# A minibinder against sporulation initiation phosphotransferase B

The starting design is a helical, 65-residue minibinder that lies across a helix and several strands of its target, sporulation initiation phosphotransferase B from Bacillaceae. All structures and outcomes here are computed rather than measured, so real binding may differ.

Target sequence: MMEKRWTIVEALRHSRHDWLNKIQLIKGNLSLKRIDRVNEIIQQIIIEAENETKLTNLQTERLAELLMTYHWQARHIQLEYEVLGEPRSLHAYDHMLATWCQRFLHMLEECSSPHVENYVTITIDLTENDMRLFVDYRGMLHEIEMVKQWIQKHSQYDAFTICEHAIHEHELTICAIIHLVE

Starting design: GPDYDRFSHDFLRDYRAAHGPDASIFQARLAFFAEVRRQFPEATRLDIRILRRLFFKERRVDFGQ

A model of the two together, with the target as the first chain:
Amino acid sequence: MMEKRWTIVEALRHSRHDWLNKIQLIKGNLSLKRIDRVNEIIQQIIIEAENETKLTNLQTERLAELLMTYHWQARHIQLEYEVLGEPRSLHAYDHMLATWCQRFLHMLEECSSPHVENYVTITIDLTENDMRLFVDYRGMLHEIEMVKQWIQKHSQYDAFTICEHAIHEHELTICAIIHLVE
Amino acid sequence: GPDYDRFSHDFLRDYRAAHGPDASIFQARLAFFAEVRRQFPEATRLDIRILRRLFFKERRVDFGQ
Repeated sequence: MMEKRWTIVEALRHSRHDWLNKIQLIKGNLSLKRIDRVNEIIQQIIIEAENETKLTNLQTERLAELLMTYHWQARHIQLEYEVLGEPRSLHAYDHMLATWCQRFLHMLEECSSPHVENYVTITIDLTENDMRLFVDYRGMLHEIEMVKQWIQKHSQYDAFTICEHAIHEHELTICAIIHLVE
Repeated sequence: GPDYDRFSHDFLRDYRAAHGPDASIFQARLAFFAEVRRQFPEATRLDIRILRRLFFKERRVDFGQ
């Protein structure tokens, strides 16, 4: 499959662009005296940094690169991620998780309308014995039968199992699980 | 802003009481956000993110393992 390999300089350029955009957004809202909006922007930045830290601590380099750089490629889907629960290594599952997420996002890009705002949140929820991955999509699906078929085809992938899902025109939710070893 | 901590705690306590110890986490999450939309129709994207984090925090307490 298609993997974008970022040089260090490319990644640093994108990272600089990202934080400059955040600073400009803060400056703009300050000049308009929108202090409540400034506080919201700052809180969002803090949460994103916390999630980034937790993601990079999972020892999943391929998954971390995929999720952290997704927005650099100007796609019509807005991706957020959350990493919750007790830290532990997911190194053994990195390739599997990165591959599944990459294929899922590609499918979602093909099946969702670019004419509305499309939001997807991927939540990694760690417990003592399990890792659960939740997908919450909100937007507009114009190829619902393709989404159903994709989910059936990808419902079991090595240790990764989709245990529940719900598909609607404007909303897609998935829960998947890995029973962790050790 | 709104008291999301109390809302999330009360919802999951009541949901577990109504659905028992074998309640589906997936279904609880769907019901939770349906209720969020009813009670907080003006919730921002940040609010939804906070509520998601609270749901998973309370889930660990109320549903156990």

Binder helix 3 sets L46 against the target helix and F56 against the strands, while its arginines pair with target E50, E80, E82 and D125. From helix 2, F26 rests on the target strands around E164 and C175, and R29 reaches target F134 and D136. All mutations are in the binder.

## Step 1: S8A/D62Q

With S8A/D62Q, predicted affinity increases over the start, and this design becomes the current lead. Neither position, in helices 1 and 3 respectively, holds a target contact before or after, although binder I25 now meets target F134. Better helix formation might contribute, but neither mutation can be credited separately.

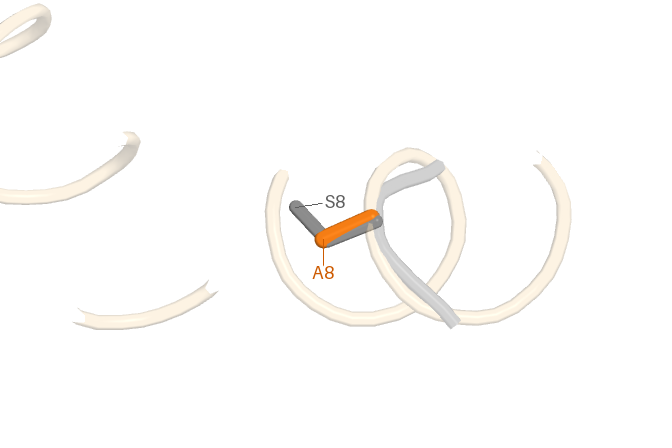
S8A has no target residue near enough to draw; close-ups show old side chains in gray, new ones in orange and target residues in blue. In every panel, a dashed line is a polar contact in that particular model; a bond that most other predictions lack is treated as absent in the text.

## Step 2: E58Y

E58Y leaves predicted binding about the same and is not kept. Neither glutamate nor tyrosine engages the target from this helix 3 position. Binder R49 loses its packing against target Q44 and E80, at no evident cost.

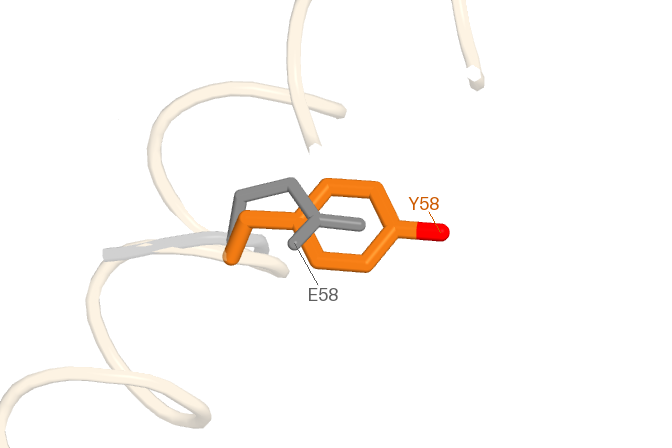
E58Y, with no target residue close enough to show.

## Step 3: R59W

The R59W design is expected to be a stronger binder and becomes the current lead. Binder R59, paired with target D125 at the start, has no lasting contact by this stage. Tryptophan only grazes target R132, which gains a hydrogen bond from binder Q65. Removing a positive charge near R132 may matter more than adding the ring.

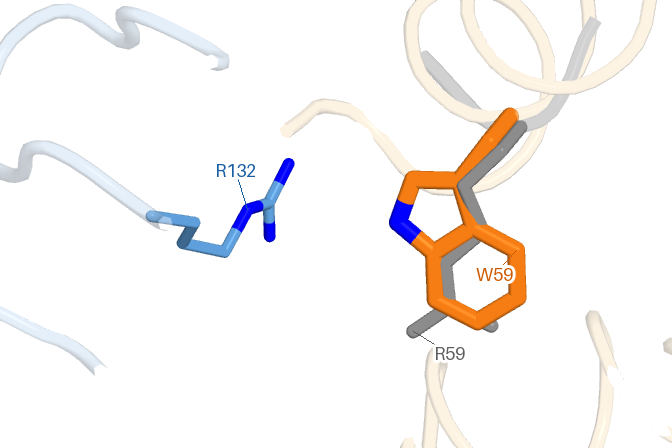
R59W beside target R132.

## Step 4: F26T

Predicted affinity is essentially unchanged by F26T, so phenylalanine stays. Its ring lies against target E164, H165, T173, I174 and C175. Threonine reaches only E164, but hydrogen-bonds to it through both backbone and side chain, which may offset the lost packing.

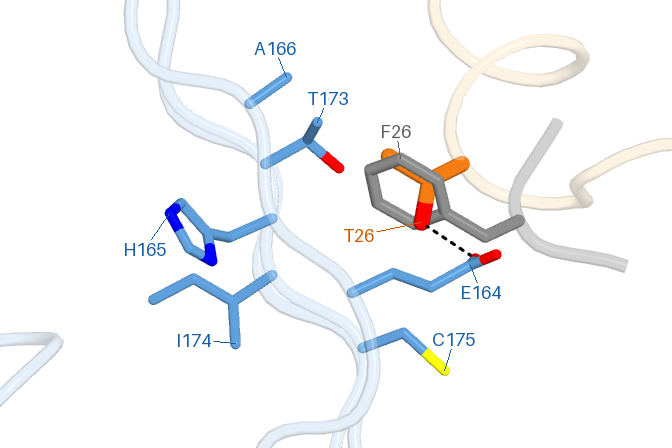
F26T with target E164 to A166 and T173 to C175.

## Step 5: F26G

F26G makes predicted binding weaker than that of the current lead. The ring's contacts give way to just a backbone hydrogen bond with target E164. Threonine makes that bond too, which suggests that the position also needs a contribution from a side chain.

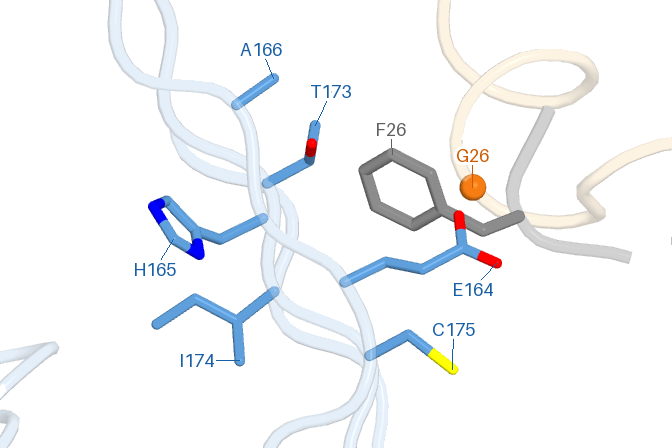
F26G facing the target strands around E164 and T173.

## Step 6: R52I/F56I

R52I/F56I has little effect on predicted affinity and is set aside. In helix 3, I52 touches target T121 as the arginine does. I56 retains the phenylalanine's contacts with target L84, D125 and F134, though not T123. This patch appears to accept an aliphatic side chain, at least in this pairing.

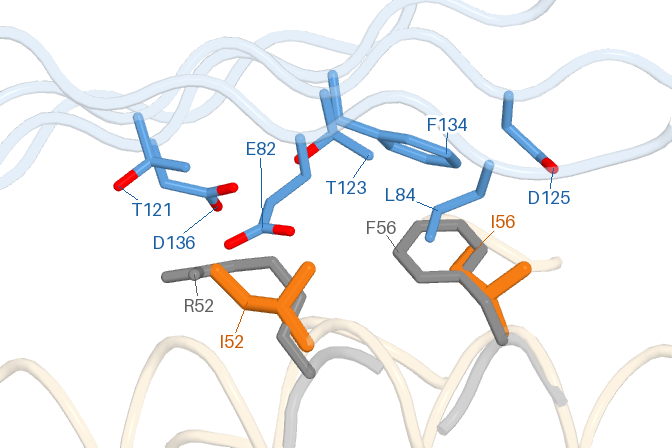
R52I/F56I among target residues including L84, T121, T123, D125 and F134.

## Step 7: F26K

Predicted affinity decreases with F26K. Lysine forms a salt bridge with target E164 and still touches C175, but gives up H165, T173 and I174. Binder S24 also loses its hydrogen bond to E164. The new charge pair apparently cannot repay these losses, perhaps because lysine is flexible and costly to desolvate.

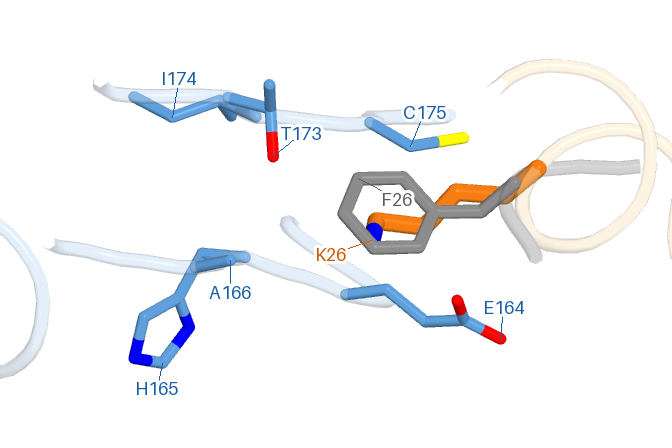
F26K with target E164, C175 and their neighbours.

## Step 8: R45E/L46T

The R45E/L46T design is expected to be a much weaker binder. Early in helix 3, position 45 trades its salt bridge to target E80 and contact with Y119 for a bridge to target R138. L46 nestles against target E40, Q43 and Q44, whereas threonine only skims E40 and Q44. Binder R49 and R53 also lose their bridges to target E82. Charge reversal beside an acidic surface is a plausible cause, though this step cannot separate the mutations.

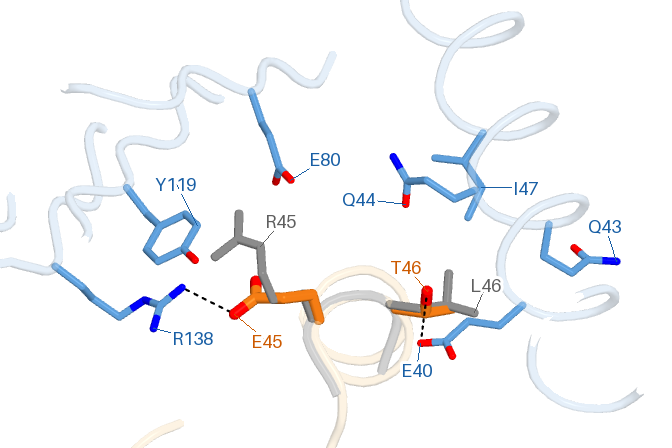
R45E/L46T with target residues including E40, Q44, E80, Y119 and R138.

## Step 9: R49M

Predicted binding holds level with R49M, and the current lead keeps arginine. Salt bridges to target E48, E80 and E82 are replaced by nonpolar contact with target I47, while binder R45 picks up E48. Flexible packing and a neighbouring arginine may together cover for the lost charge.

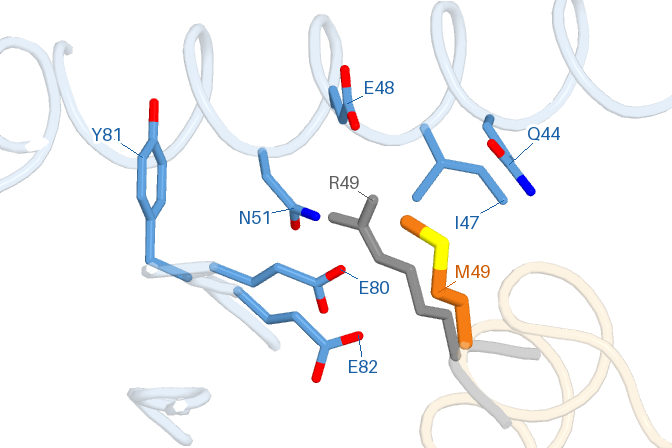
R49M near target I47, E48, E80 and E82.

## Step 10: R29K

R29K gives stronger predicted binding and joins the current lead. Like arginine, lysine lies against target F134 and pairs with D136. The gains come elsewhere: binder R52 now also bridges to D136, and binder R53 settles against target E82. The smaller charged group may leave room to share the aspartate.

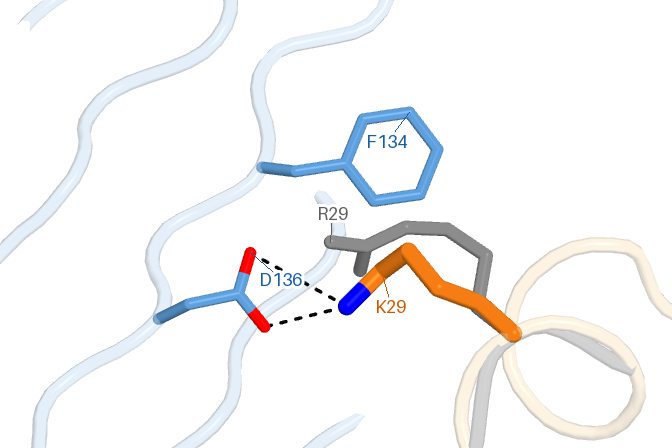
R29K with target F134 and D136.

## Step 11: D14R

D14R makes no appreciable difference to predicted affinity and is not carried forward. Neither residue has a stable target contact from helix 1, so the added positive charge seems to have nothing to pair with across the interface.

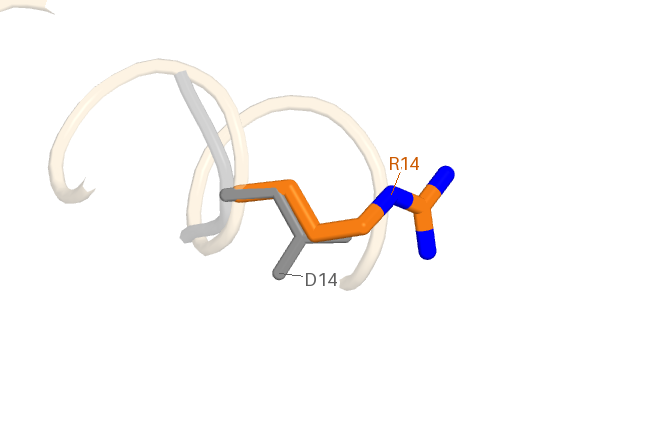
D14R, with no target residue within drawing range.

## Step 12: R49Y

With R49Y, predicted binding is weaker. Tyrosine touches target I47 and E82 and hydrogen-bonds to N51, but forfeits the bridges to E80 and E82 and the bond to the Y81 backbone. Binder R53 lets go of target I47 and E50, and binder R52 switches from target D136 to E82. Since methionine is tolerated on an earlier lead, the rigid ring may be more disruptive than the missing charge.

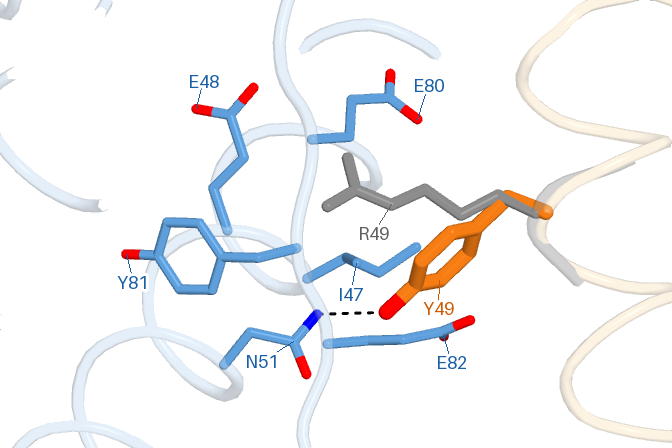
R49Y amid target I47, N51 and E80 to E82.

## Step 13: L46T

L46T alone leaves predicted affinity about level, and leucine is retained. Threonine stays against target E40 and Q43 and hydrogen-bonds to Q44, a reasonable match for this polar helix face. This points to R45E as the likelier problem in step 8, although that design lacks R29K.

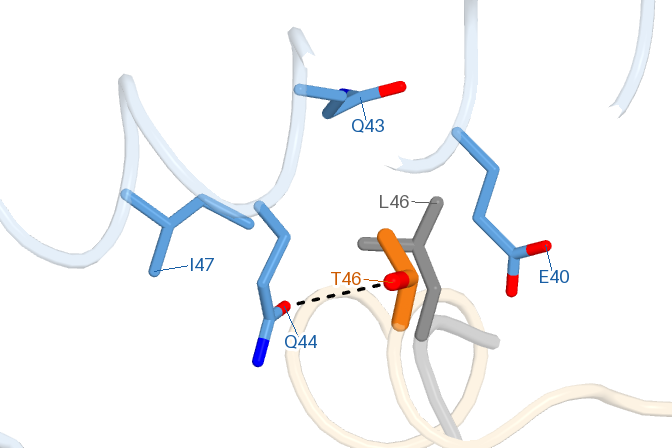
L46T against target E40, Q43, Q44 and I47.

## Step 14: R49F/R60F

Predicted affinity decreases sharply with R49F/R60F. F49 contacts target I47, E80 and E82 but cannot form salt bridges, and F60 abandons the bridge to target D125 without finding another partner. As with R49Y, binder R52 leaves target D136 and binder R53 leaves target I47. Removing charges at both ends of helix 3 may compound the damage, but each mutation's share is unknown.

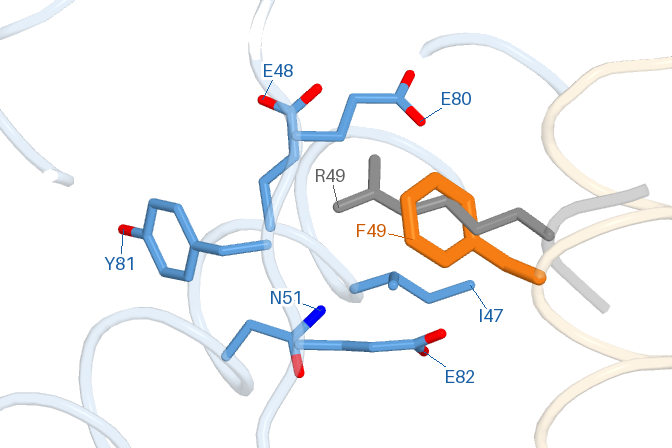
R49F near target I47, E80 and E82.

## Step 15: F26Y

The F26Y design is expected to bind about as strongly as the current lead and is not adopted. Tyrosine preserves most of the ring's packing and adds hydrogen bonds to target T173 and the A166 backbone. These may only repay the cost of taking its hydroxyl out of water.

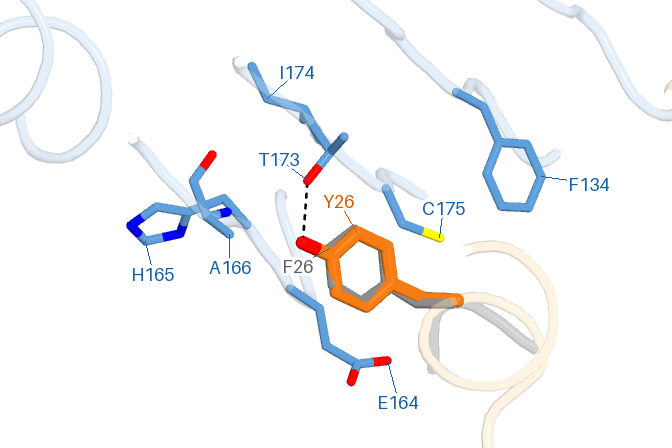
F26Y with target residues including E164, A166, T173 and C175.

## Step 16: K29E/L46G

K29E/L46G weakens predicted binding. At position 29, attraction to target D136 turns into a like-charge encounter, and contact with target F134 disappears. Glycine replaces leucine's packing on the target helix with a backbone hydrogen bond to Q44, and tends to destabilize helices. Either mutation, or both, could be responsible.

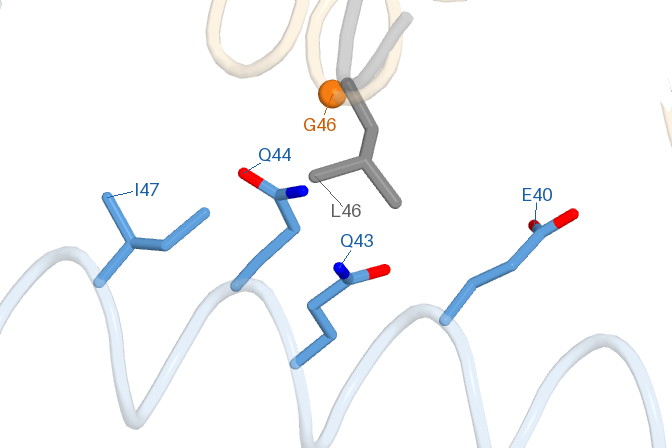
L46G opposite target E40, Q43, Q44 and I47.

## Step 17: I25W

Predicted binding is far weaker with I25W. In helix 2, tryptophan keeps isoleucine's contact with target F134 and adds C175. However, binder S24, F26 and K29 lose their respective contacts with target E164, I174 and F134, suggesting that the bulky ring displaces its neighbours.

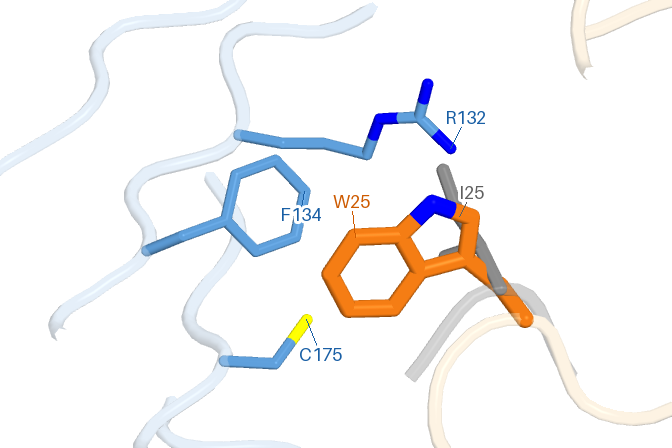
I25W with target R132, F134 and C175.

## Step 18: I50E

The I50E design is expected to be a weaker binder. In helix 3, isoleucine merely brushes target Q43 and glutamate makes no persistent contact, so direct contacts explain little. Binder L46, R52 and R53 lose touch with target E40, D136 and I47, respectively, hinting that the helix sits differently.

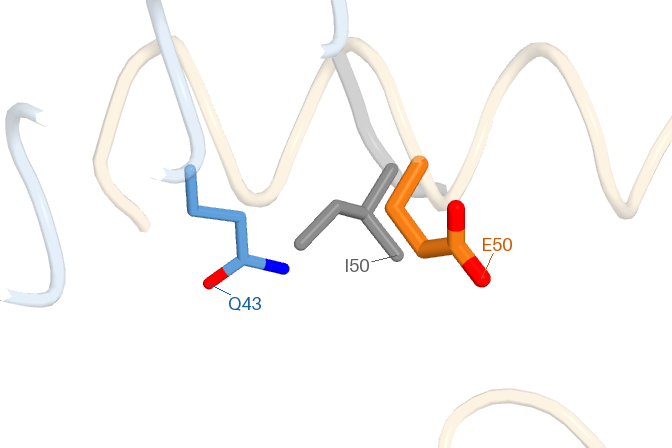
I50E near target Q43.

## Final design: S8A/R29K/R59W/D62Q

The best design overall comes from step 10. It is expected to be a much stronger binder than the start, and its interface is predicted with confidence.

Final sequence: GPDYDRFAHDFLRDYRAAHGPDASIFQAKLAFFAEVRRQFPEATRLDIRILRRLFFKEWRVQFGQ

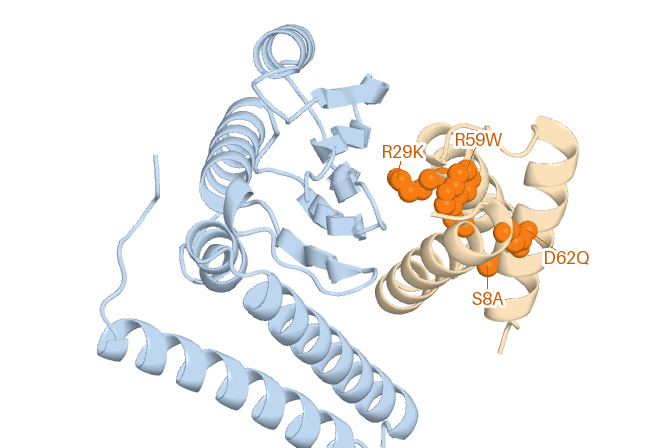
The final complex, with the target in pale blue, the binder in pale orange and the S8A/R29K/R59W/D62Q side chains as orange spheres.

## What this target wants from a binder

The predictions favor positive side chains facing the target's acids: binder R45, R49 and R53 at target E50, E80 and E82, binder K29 and R52 at target D136, and binder R60 at target D125. Lysine is preferred to arginine at position 29, as is tryptophan at 59, near target R132.

They also favor well-fitting hydrophobic groups, with binder I25, F26, L30 and F56 on the strands and L46 on the target helix. Tyrosine or threonine at 26, threonine at 46, methionine at 49 and paired isoleucines at 52 and 56 are tolerated without predicted gain.

The predictions argue against tryptophan at 25, glycine or lysine at 26, aromatic rings at 49 and glutamate at 50. Glutamate at 29 or 45, glycine at 46 and phenylalanine at 60 also look unfavorable, though the evidence for these comes only from paired mutations.